# Designing a nanobody against an Hpt domain-containing protein

The nanobody covers a mostly helical surface of an Hpt domain-containing protein from a Chloroflexota bacterium, where hydrophobic side chains lie beside exposed backbone and a few acidic residues.

Target sequence: MENSNDDTRGEIIVRLDPLIQDIVIDFLQHRRENASAISDAIETSDFETVGDIGHDIEGTAGAFGFSEMGLIGRSLQQAAHESSLVDIRTLAEELTSYLDRLRIVYE

Starting nanobody: QVQLQESGGGLVQAGGSLRLSCAASGSVSGSSLTTWYRQAPGKQREWVATMLGDRILKYASSVEGRFTLSRDNAKNTVYLQMNSLKPEDTAVYYCNLLRGGTSYWGQGTQVTVSS

Co-folded model of the target and the binder:
Amino acid sequence: MENSNDDTRGEIIVRLDPLIQDIVIDFLQHRRENASAISDAIETSDFETVGDIGHDIEGTAGAFGFSEMGLIGRSLQQAAHESSLVDIRTLAEELTSYLDRLRIVYE
Amino acid sequence: QVQLQESGGGLVQAGGSLRLSCAASGSVSGSSLTTWYRQAPGKQREWVATMLGDRILKYASSVEGRFTLSRDNAKNTVYLQMNSLKPEDTAVYYCNLLRGGTSYWGQGTQVTVSS
Repeated sequence: MENSNDDTRGEIIVRLDPLIQDIVIDFLQHRRENASAISDAIETSDFETVGDIGHDIEGTAGAFGFSEMGLIGRSLQQAAHESSLVDIRTLAEELTSYLDRLRIVYE
Repeated sequence: QVQLQESGGGLVQAGGSLRLSCAASGSVSGSSLTTWYRQAPGKQREWVATMLGDRILKYASSVEGRFTLSRDNAKNTVYLQMNSLKPEDTAVYYCNLLRGGTSYWGQGTQVTVSS
């Protein structure tokens, strides 16, 4: 049963200079690698790695106007500090969802 | 808002060095992407190098190994150290700062490399 194909809902539009397109692509690829790294860190309760990833996301995403991603990064740091695997798992899913909904318009 | 001032350009012989500065003022705390571009007369603007915060991301292949980015956080200034300069490096160099999805540009600084 599939009701998940409504791709017009929740799109996140960010407008950026086409001259930096390759940099944006690389940045977003690393954030998907972050989502995978968080999943691995959950299995080993590696809260230091989660906190470091969260700090890096919070410190970098805002430059591009990826404000919700920056907030996810802050929340990851908080969840890691509190040793909350449940919250970390939820936030990793939110990061992946954000990345899937993000649409860059180069102008 | 953010204001940018490039400086450090000038005339230099081939093989020489210059250090360009991109000084930012205004609301400059937080994450930003700093990019150097250059434009020679009659040519399109060319990407040169990019730094995200304190992290160097990439150099254009034409300058890699010769140009180095750095940052002085106390002065809110990004530097482009240009070594082993060649006549084809002659251009107006522009600094762009991206913060919160908004681009800010400086007025440019001229670099002229004579043979």

Residues are numbered sequentially along each chain, without an antibody numbering scheme. All structures and binding changes here are computed, not measured. Each variant carries substitutions in the binder and is compared with the parent sequence, the best design up to that point.

## CDR3 and its neighbours

Would the Leu98→Phe/Gly101→Ser variant bind less well than the parent sequence?

Prediction: Yes, far less well. In the parent's CDR3, Leu98 rests against target Leu16, Ala63 and Phe64, and Gly101 makes a backbone hydrogen bond with target Ala63. The variant cannot be placed reliably. Either larger side chain might crowd this patch.

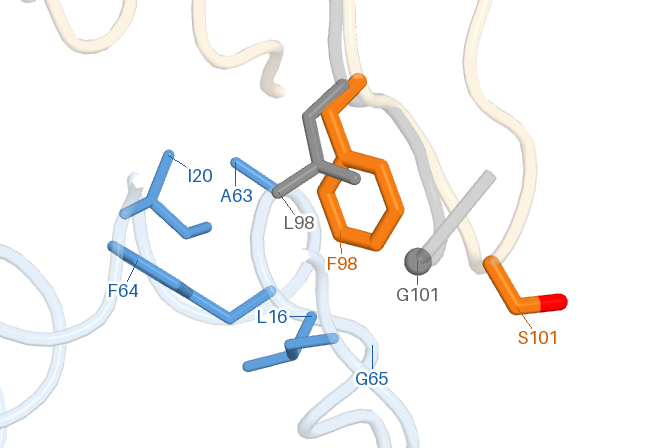
Leu98→Phe/Gly101→Ser, with old side chains gray, new ones orange and target Leu16, Ile20, Ala63, Phe64 and Gly65 blue. Each close-up shows one of several predicted models, with close polar atoms joined by dashes; the description keeps to bonds found in a majority of the models.

In which direction does Arg99→Leu/Gly100→His push binding?

Prediction: Nowhere; it stays about level, and the parent is kept. Binder position 99 only grazes the target with either residue. His100 brushes target Gly62, Ala63 and Gly65 without Gly100's backbone hydrogen bonds to the first two, suggesting that those bonds can be spared.

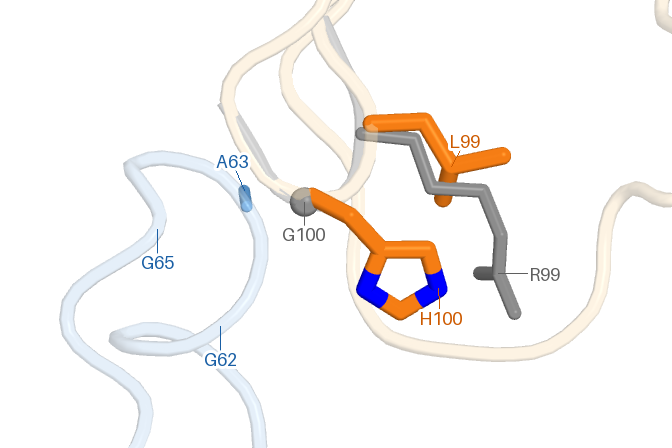
Arg99→Leu/Gly100→His beside target Gly62, Ala63 and Gly65.

Could Ser32→Asn/Gly101→Lys cost the binder some of its grip?

Prediction: Yes, the grip loosens greatly, and no dependable complex emerges. In the parent, CDR1's Ser32 merely skims target Ala63, whereas Gly101 bonds to its backbone. That makes the lost glycine the likelier cause, though the effects are not separated.

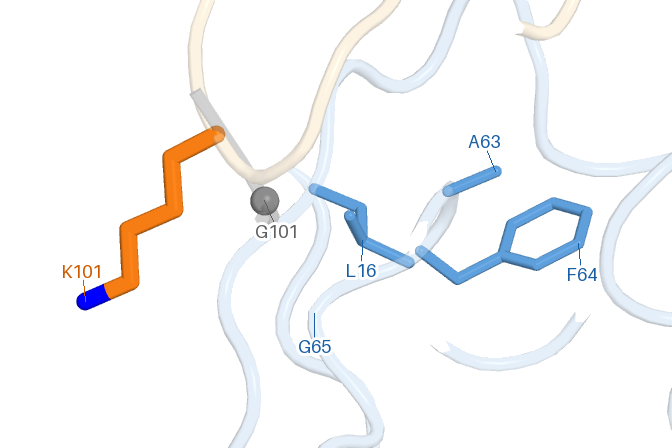
Gly101→Lys near target Leu16, Ala63, Phe64 and Gly65.

Would Arg55→Ser/Leu98→Arg bind less well than the parent sequence?

Prediction: Yes, less well. Ser55 in CDR2 gives up the salt bridge to target Asp56. Arg98 still touches target Leu16 and bonds to the backbone of Arg15, but no longer packs against Ala63 and Phe64. Binder Gly100 and Gly101 also lose their bonds to Ala63. New polar links to target Asp17 and Asp26 apparently cannot compensate.

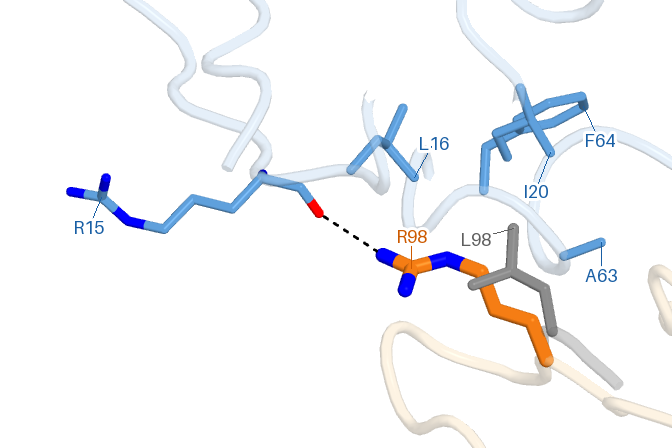
Leu98→Arg among target Arg15, Leu16, Ile20, Ala63 and Phe64.

## CDR2 and the helical face

Which way does Leu52→Phe/Gly101→His move binding?

Prediction: Steeply downward. The parent's Leu52 nestles among target Phe27, Thr60 and Phe64, while Gly101 holds the backbone of target Ala63. The variant has no trustworthy placement. An aromatic ring may be too bulky at 52, but replacing Gly101 could also account for the result.

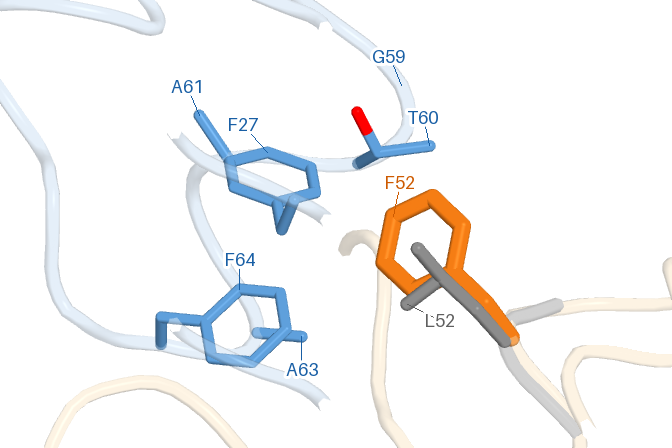
Leu52→Phe laid onto the parent's pose, near target Phe27, Thr60 and Phe64.

Could Arg55→Lys loosen the binder's hold?

Prediction: No, the hold stays much as before, and the parent is retained. Lysine keeps the positive charge but makes no lasting contact, so the salt bridge to target Asp56 disappears. That bridge seems to add little here, as is common for charge pairs exposed to water.

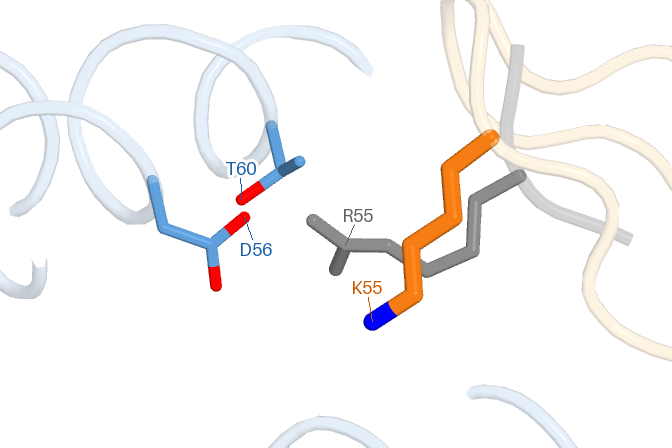
Arg55→Lys beside target Asp56 and Thr60.

Would the Gly53→Asn/Arg55→Phe variant bind less well than its parent?

Prediction: No, it would bind better, and it becomes the parent sequence. Gly53 has no stable contact, whereas Asn53 hydrogen-bonds to the backbone of target Gly59, which has no side chain to shield it. Phe55 drops the bridge to target Asp56 and finds no new partner. The added bond is a plausible source of the gain, although neither substitution is tried alone.

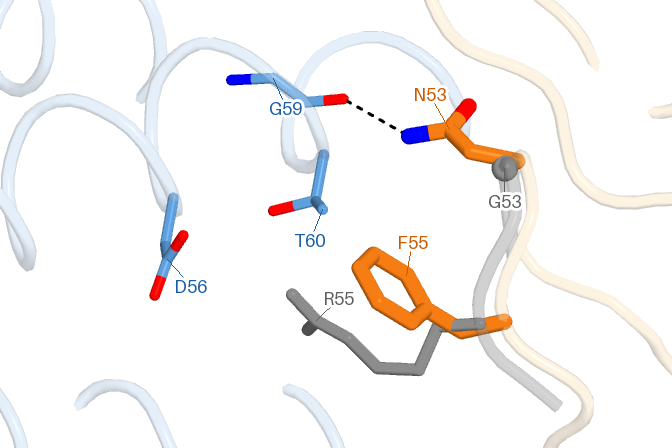
Gly53→Asn/Arg55→Phe facing target Asp56, Gly59 and Thr60.

## The loops around target Ala63

In which direction does Leu33→Phe/Gly100→Trp push binding?

Prediction: Far downward. Leu33 in CDR1 spans target Ile23 and Phe64; Phe33 keeps Phe64 but trades Ile23 for Thr60 and Ala63. Trp100 preserves glycine's backbone bonds and leans on target Gly62. Despite some gains elsewhere, binder Tyr37, Thr50 and Leu52 come away from target Leu19, Ile23 and Phe27, respectively. The added bulk may tilt the binder off this hydrophobic strip.

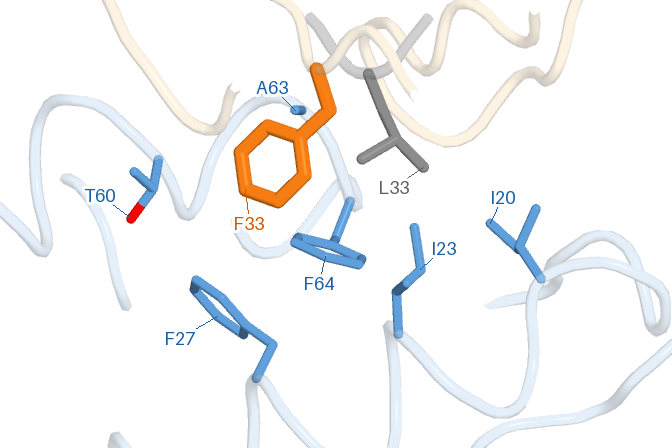
Leu33→Phe among target Ile23, Phe27, Thr60, Ala63 and Phe64.

Could Ser32→Val cost the binder some grip?

Prediction: Yes, the grip loosens. Serine and valine both just brush target Ala63. Elsewhere, binder Lys58 gains a salt bridge to target Asp26, and binder Leu98 and Trp105 meet target Ile20 and Leu19. These contacts do not explain the decline in this parent.

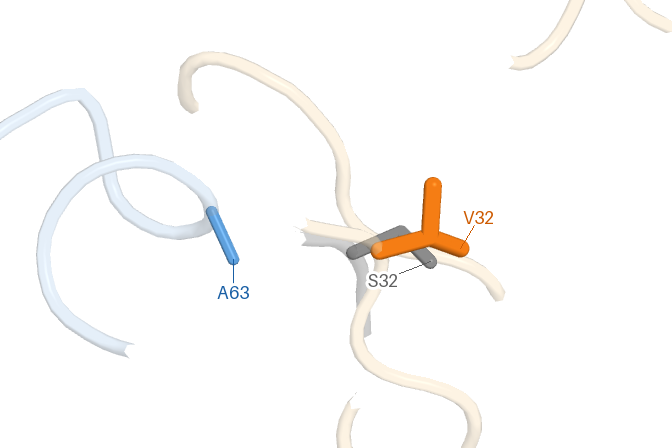
Ser32→Val next to target Ala63.

Would Asn53→Phe/Leu98→Ile bind less well than the parent sequence?

Prediction: Yes, less well. Phe53 lies against target Gly59 and Thr60 but cannot supply asparagine's hydrogen bond. Ile98, branched closer to its backbone than leucine, meets target Ile20 instead of Leu16, Ala63 and Phe64. Binder Ser31 also loses its hold on target Thr60 and Ala63. Either substitution could be responsible.

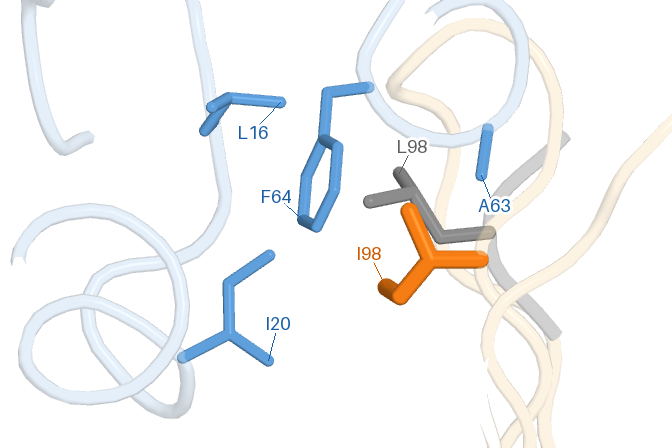
Leu98→Ile with target Leu16, Ile20, Ala63 and Phe64.

Which way does Ser103→Asn shift binding?

Prediction: Upward, and Asn103 joins Asn53 and Phe55 in the parent sequence. Neither serine nor asparagine at this CDR3 position touches the target consistently. The gain belongs to this one substitution, but the contacts give no reason for it; an effect on loop shape is one possibility.

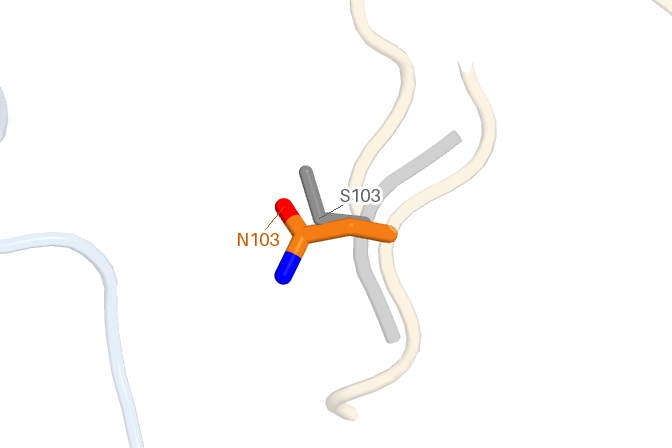
Ser103→Asn, with no target residue near enough to draw.

Could Ser31→Thr/Leu57→Val weaken the binder's grip?

Prediction: Yes, severely. Ser31 in CDR1 sits against target Thr60 and hydrogen-bonds to the backbone of Ala63. Thr31 presses on target Gly59, Thr60 and Ala63 without that bond, perhaps because its extra methyl group redirects the hydroxyl. The shorter Val57 also loses leucine's light touch on target Ile23, so the cost may be shared.

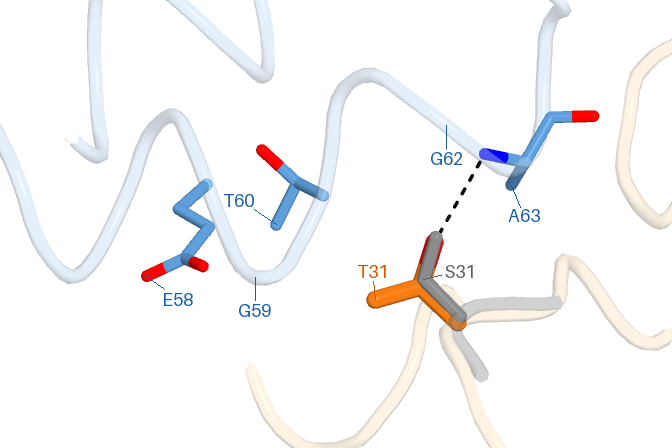
Ser31→Thr against target Gly59, Thr60, Gly62 and Ala63.

Would the Ser31→Thr/Gly101→Asp variant bind less well than its parent?

Prediction: Yes, far less well. Both original residues bond to the backbone of target Ala63, and the variant settles into no reliable arrangement. Serine, lysine, histidine and aspartate at binder position 101 all accompany this result, always with a second substitution. Their varied chemistry suggests a need for glycine's small size or backbone freedom.

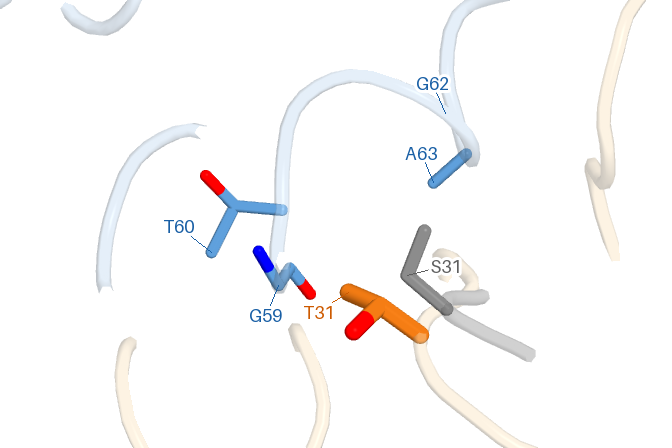
Ser31→Thr laid onto the parent's pose, beside target Gly59, Thr60, Gly62 and Ala63.

## CDR2 between target Ile23 and Asp56

In which direction does Ser32→Val/Phe55→Arg push binding?

Prediction: Upward, and both substitutions enter the parent sequence. Arg55 restores the salt bridge to target Asp56 that phenylalanine cannot make, while Val32, like serine, only skims target Ala63. Valine alone is unfavorable in an earlier parent, which points toward arginine. However, Asn103 is now present too, so the gain may depend on the combination.

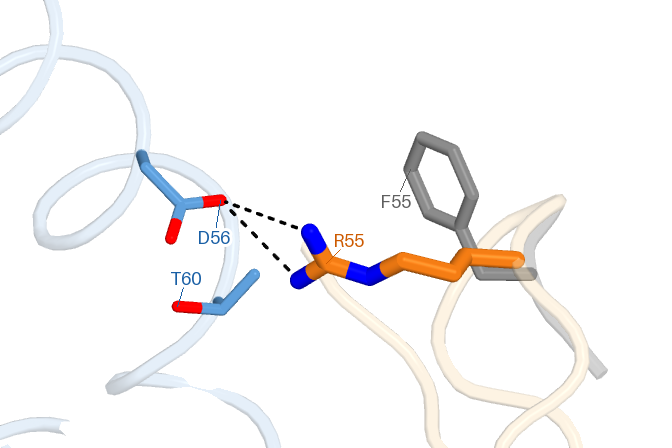
Phe55→Arg near target Asp56 and Thr60.

Could Leu57→Phe/Arg99→Thr cost the binder some of its hold?

Prediction: Yes, a great deal of it. In this parent, Leu57 packs against target Ile23, whereas Phe57 finds no steady contact. Binder position 99 stays at the fringe of target Gly62 and Ala63 with either residue. Lost aliphatic packing is the more visible explanation, though threonine could also alter CDR3.

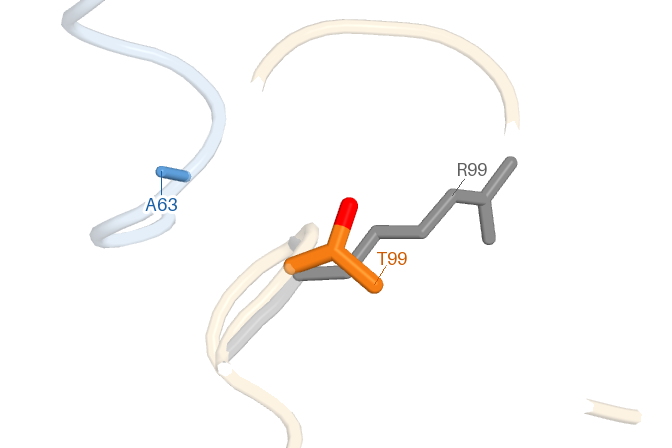
Arg99→Thr beside target Ala63.

Would the Arg55→Glu variant bind less well than the parent sequence?

Prediction: Yes, less well. Glutamate puts a negative charge near target Asp56, arginine's former partner, and pairs with target Arg31 instead. Other contacts form, but binder Leu33 and Leu57 leave target Ile23, and binder Leu52 leaves target Phe27. Charge reversal seems to draw the binder away from its hydrophobic contacts.

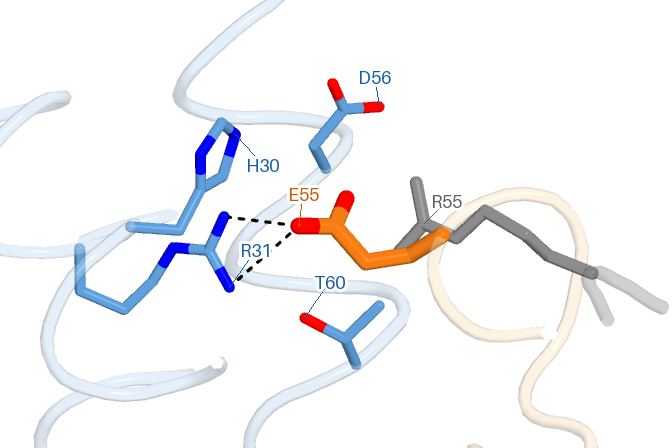
Arg55→Glu with the parent laid onto the new pose, near target His30, Arg31, Asp56 and Thr60.

Which way does Leu52→Pro/Asn53→Gly move binding?

Prediction: Sharply downward. Pro52 only grazes target Thr60, where leucine also reaches Phe27 and Phe64, and Gly53 loses the bond to target Gly59. Binder Ser31 switches its hydrogen bond from target Ala63 to Gly59, while binder Leu33 and Tyr37 let go of target Ile23 and Leu19. Proline's short, rigid ring may both leave a gap and distort CDR2.

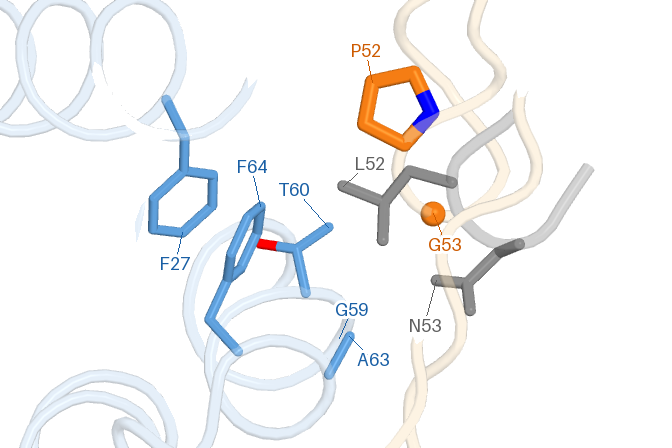
Leu52→Pro/Asn53→Gly facing target Phe27, Gly59, Thr60, Ala63 and Phe64.

## The whole interface

The best design carries Ser32→Val/Gly53→Asn/Ser103→Asn, with arginine back at position 55, and is predicted to bind far better than the starting nanobody.

Final sequence: QVQLQESGGGLVQAGGSLRLSCAASGSVSGSVLTTWYRQAPGKQREWVATMLNDRILKYASSVEGRFTLSRDNAKNTVYLQMNSLKPEDTAVYYCNLLRGGTNYWGQGTQVTVSS

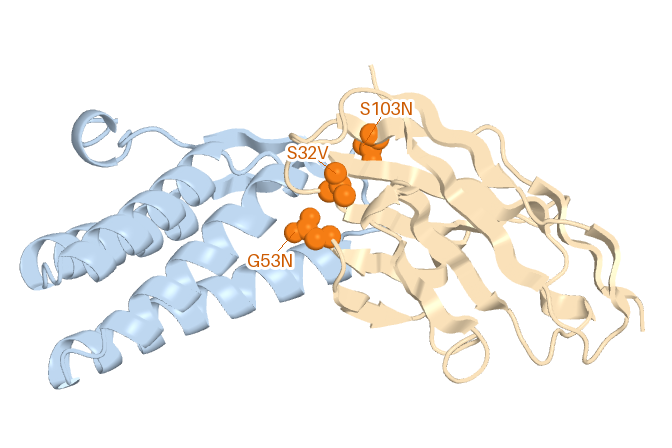
The final complex, with the target pale blue, the binder pale orange and its substituted Val32, Asn53 and Asn103 side chains as orange spheres.

The predictions favor leucines at binder positions 33, 52, 57 and 98, which together cover target Leu16, Ile23, Phe27 and Phe64. Binder Tyr37 and Arg45 extend this cover to target Leu19, and binder Thr50 and Lys58 add to it at target Ile23.

Along the target's exposed backbone from Gly59 to Ala63, they favor small hydrogen-bonding partners: binder Ser31, Asn53 and Gly101, with more latitude at Gly100. Arginine suits position 55 opposite target Asp56, although its salt bridge appears dispensable. Asn103 is favored without a direct contact, while Val32 has no demonstrated benefit of its own.

The predictions argue against a negative charge at 55. On the less certain evidence of paired substitutions, they also discourage any side chain at 101, threonine at 31, aromatic rings in place of the four leucines, proline at 52, and arginine or isoleucine at 98.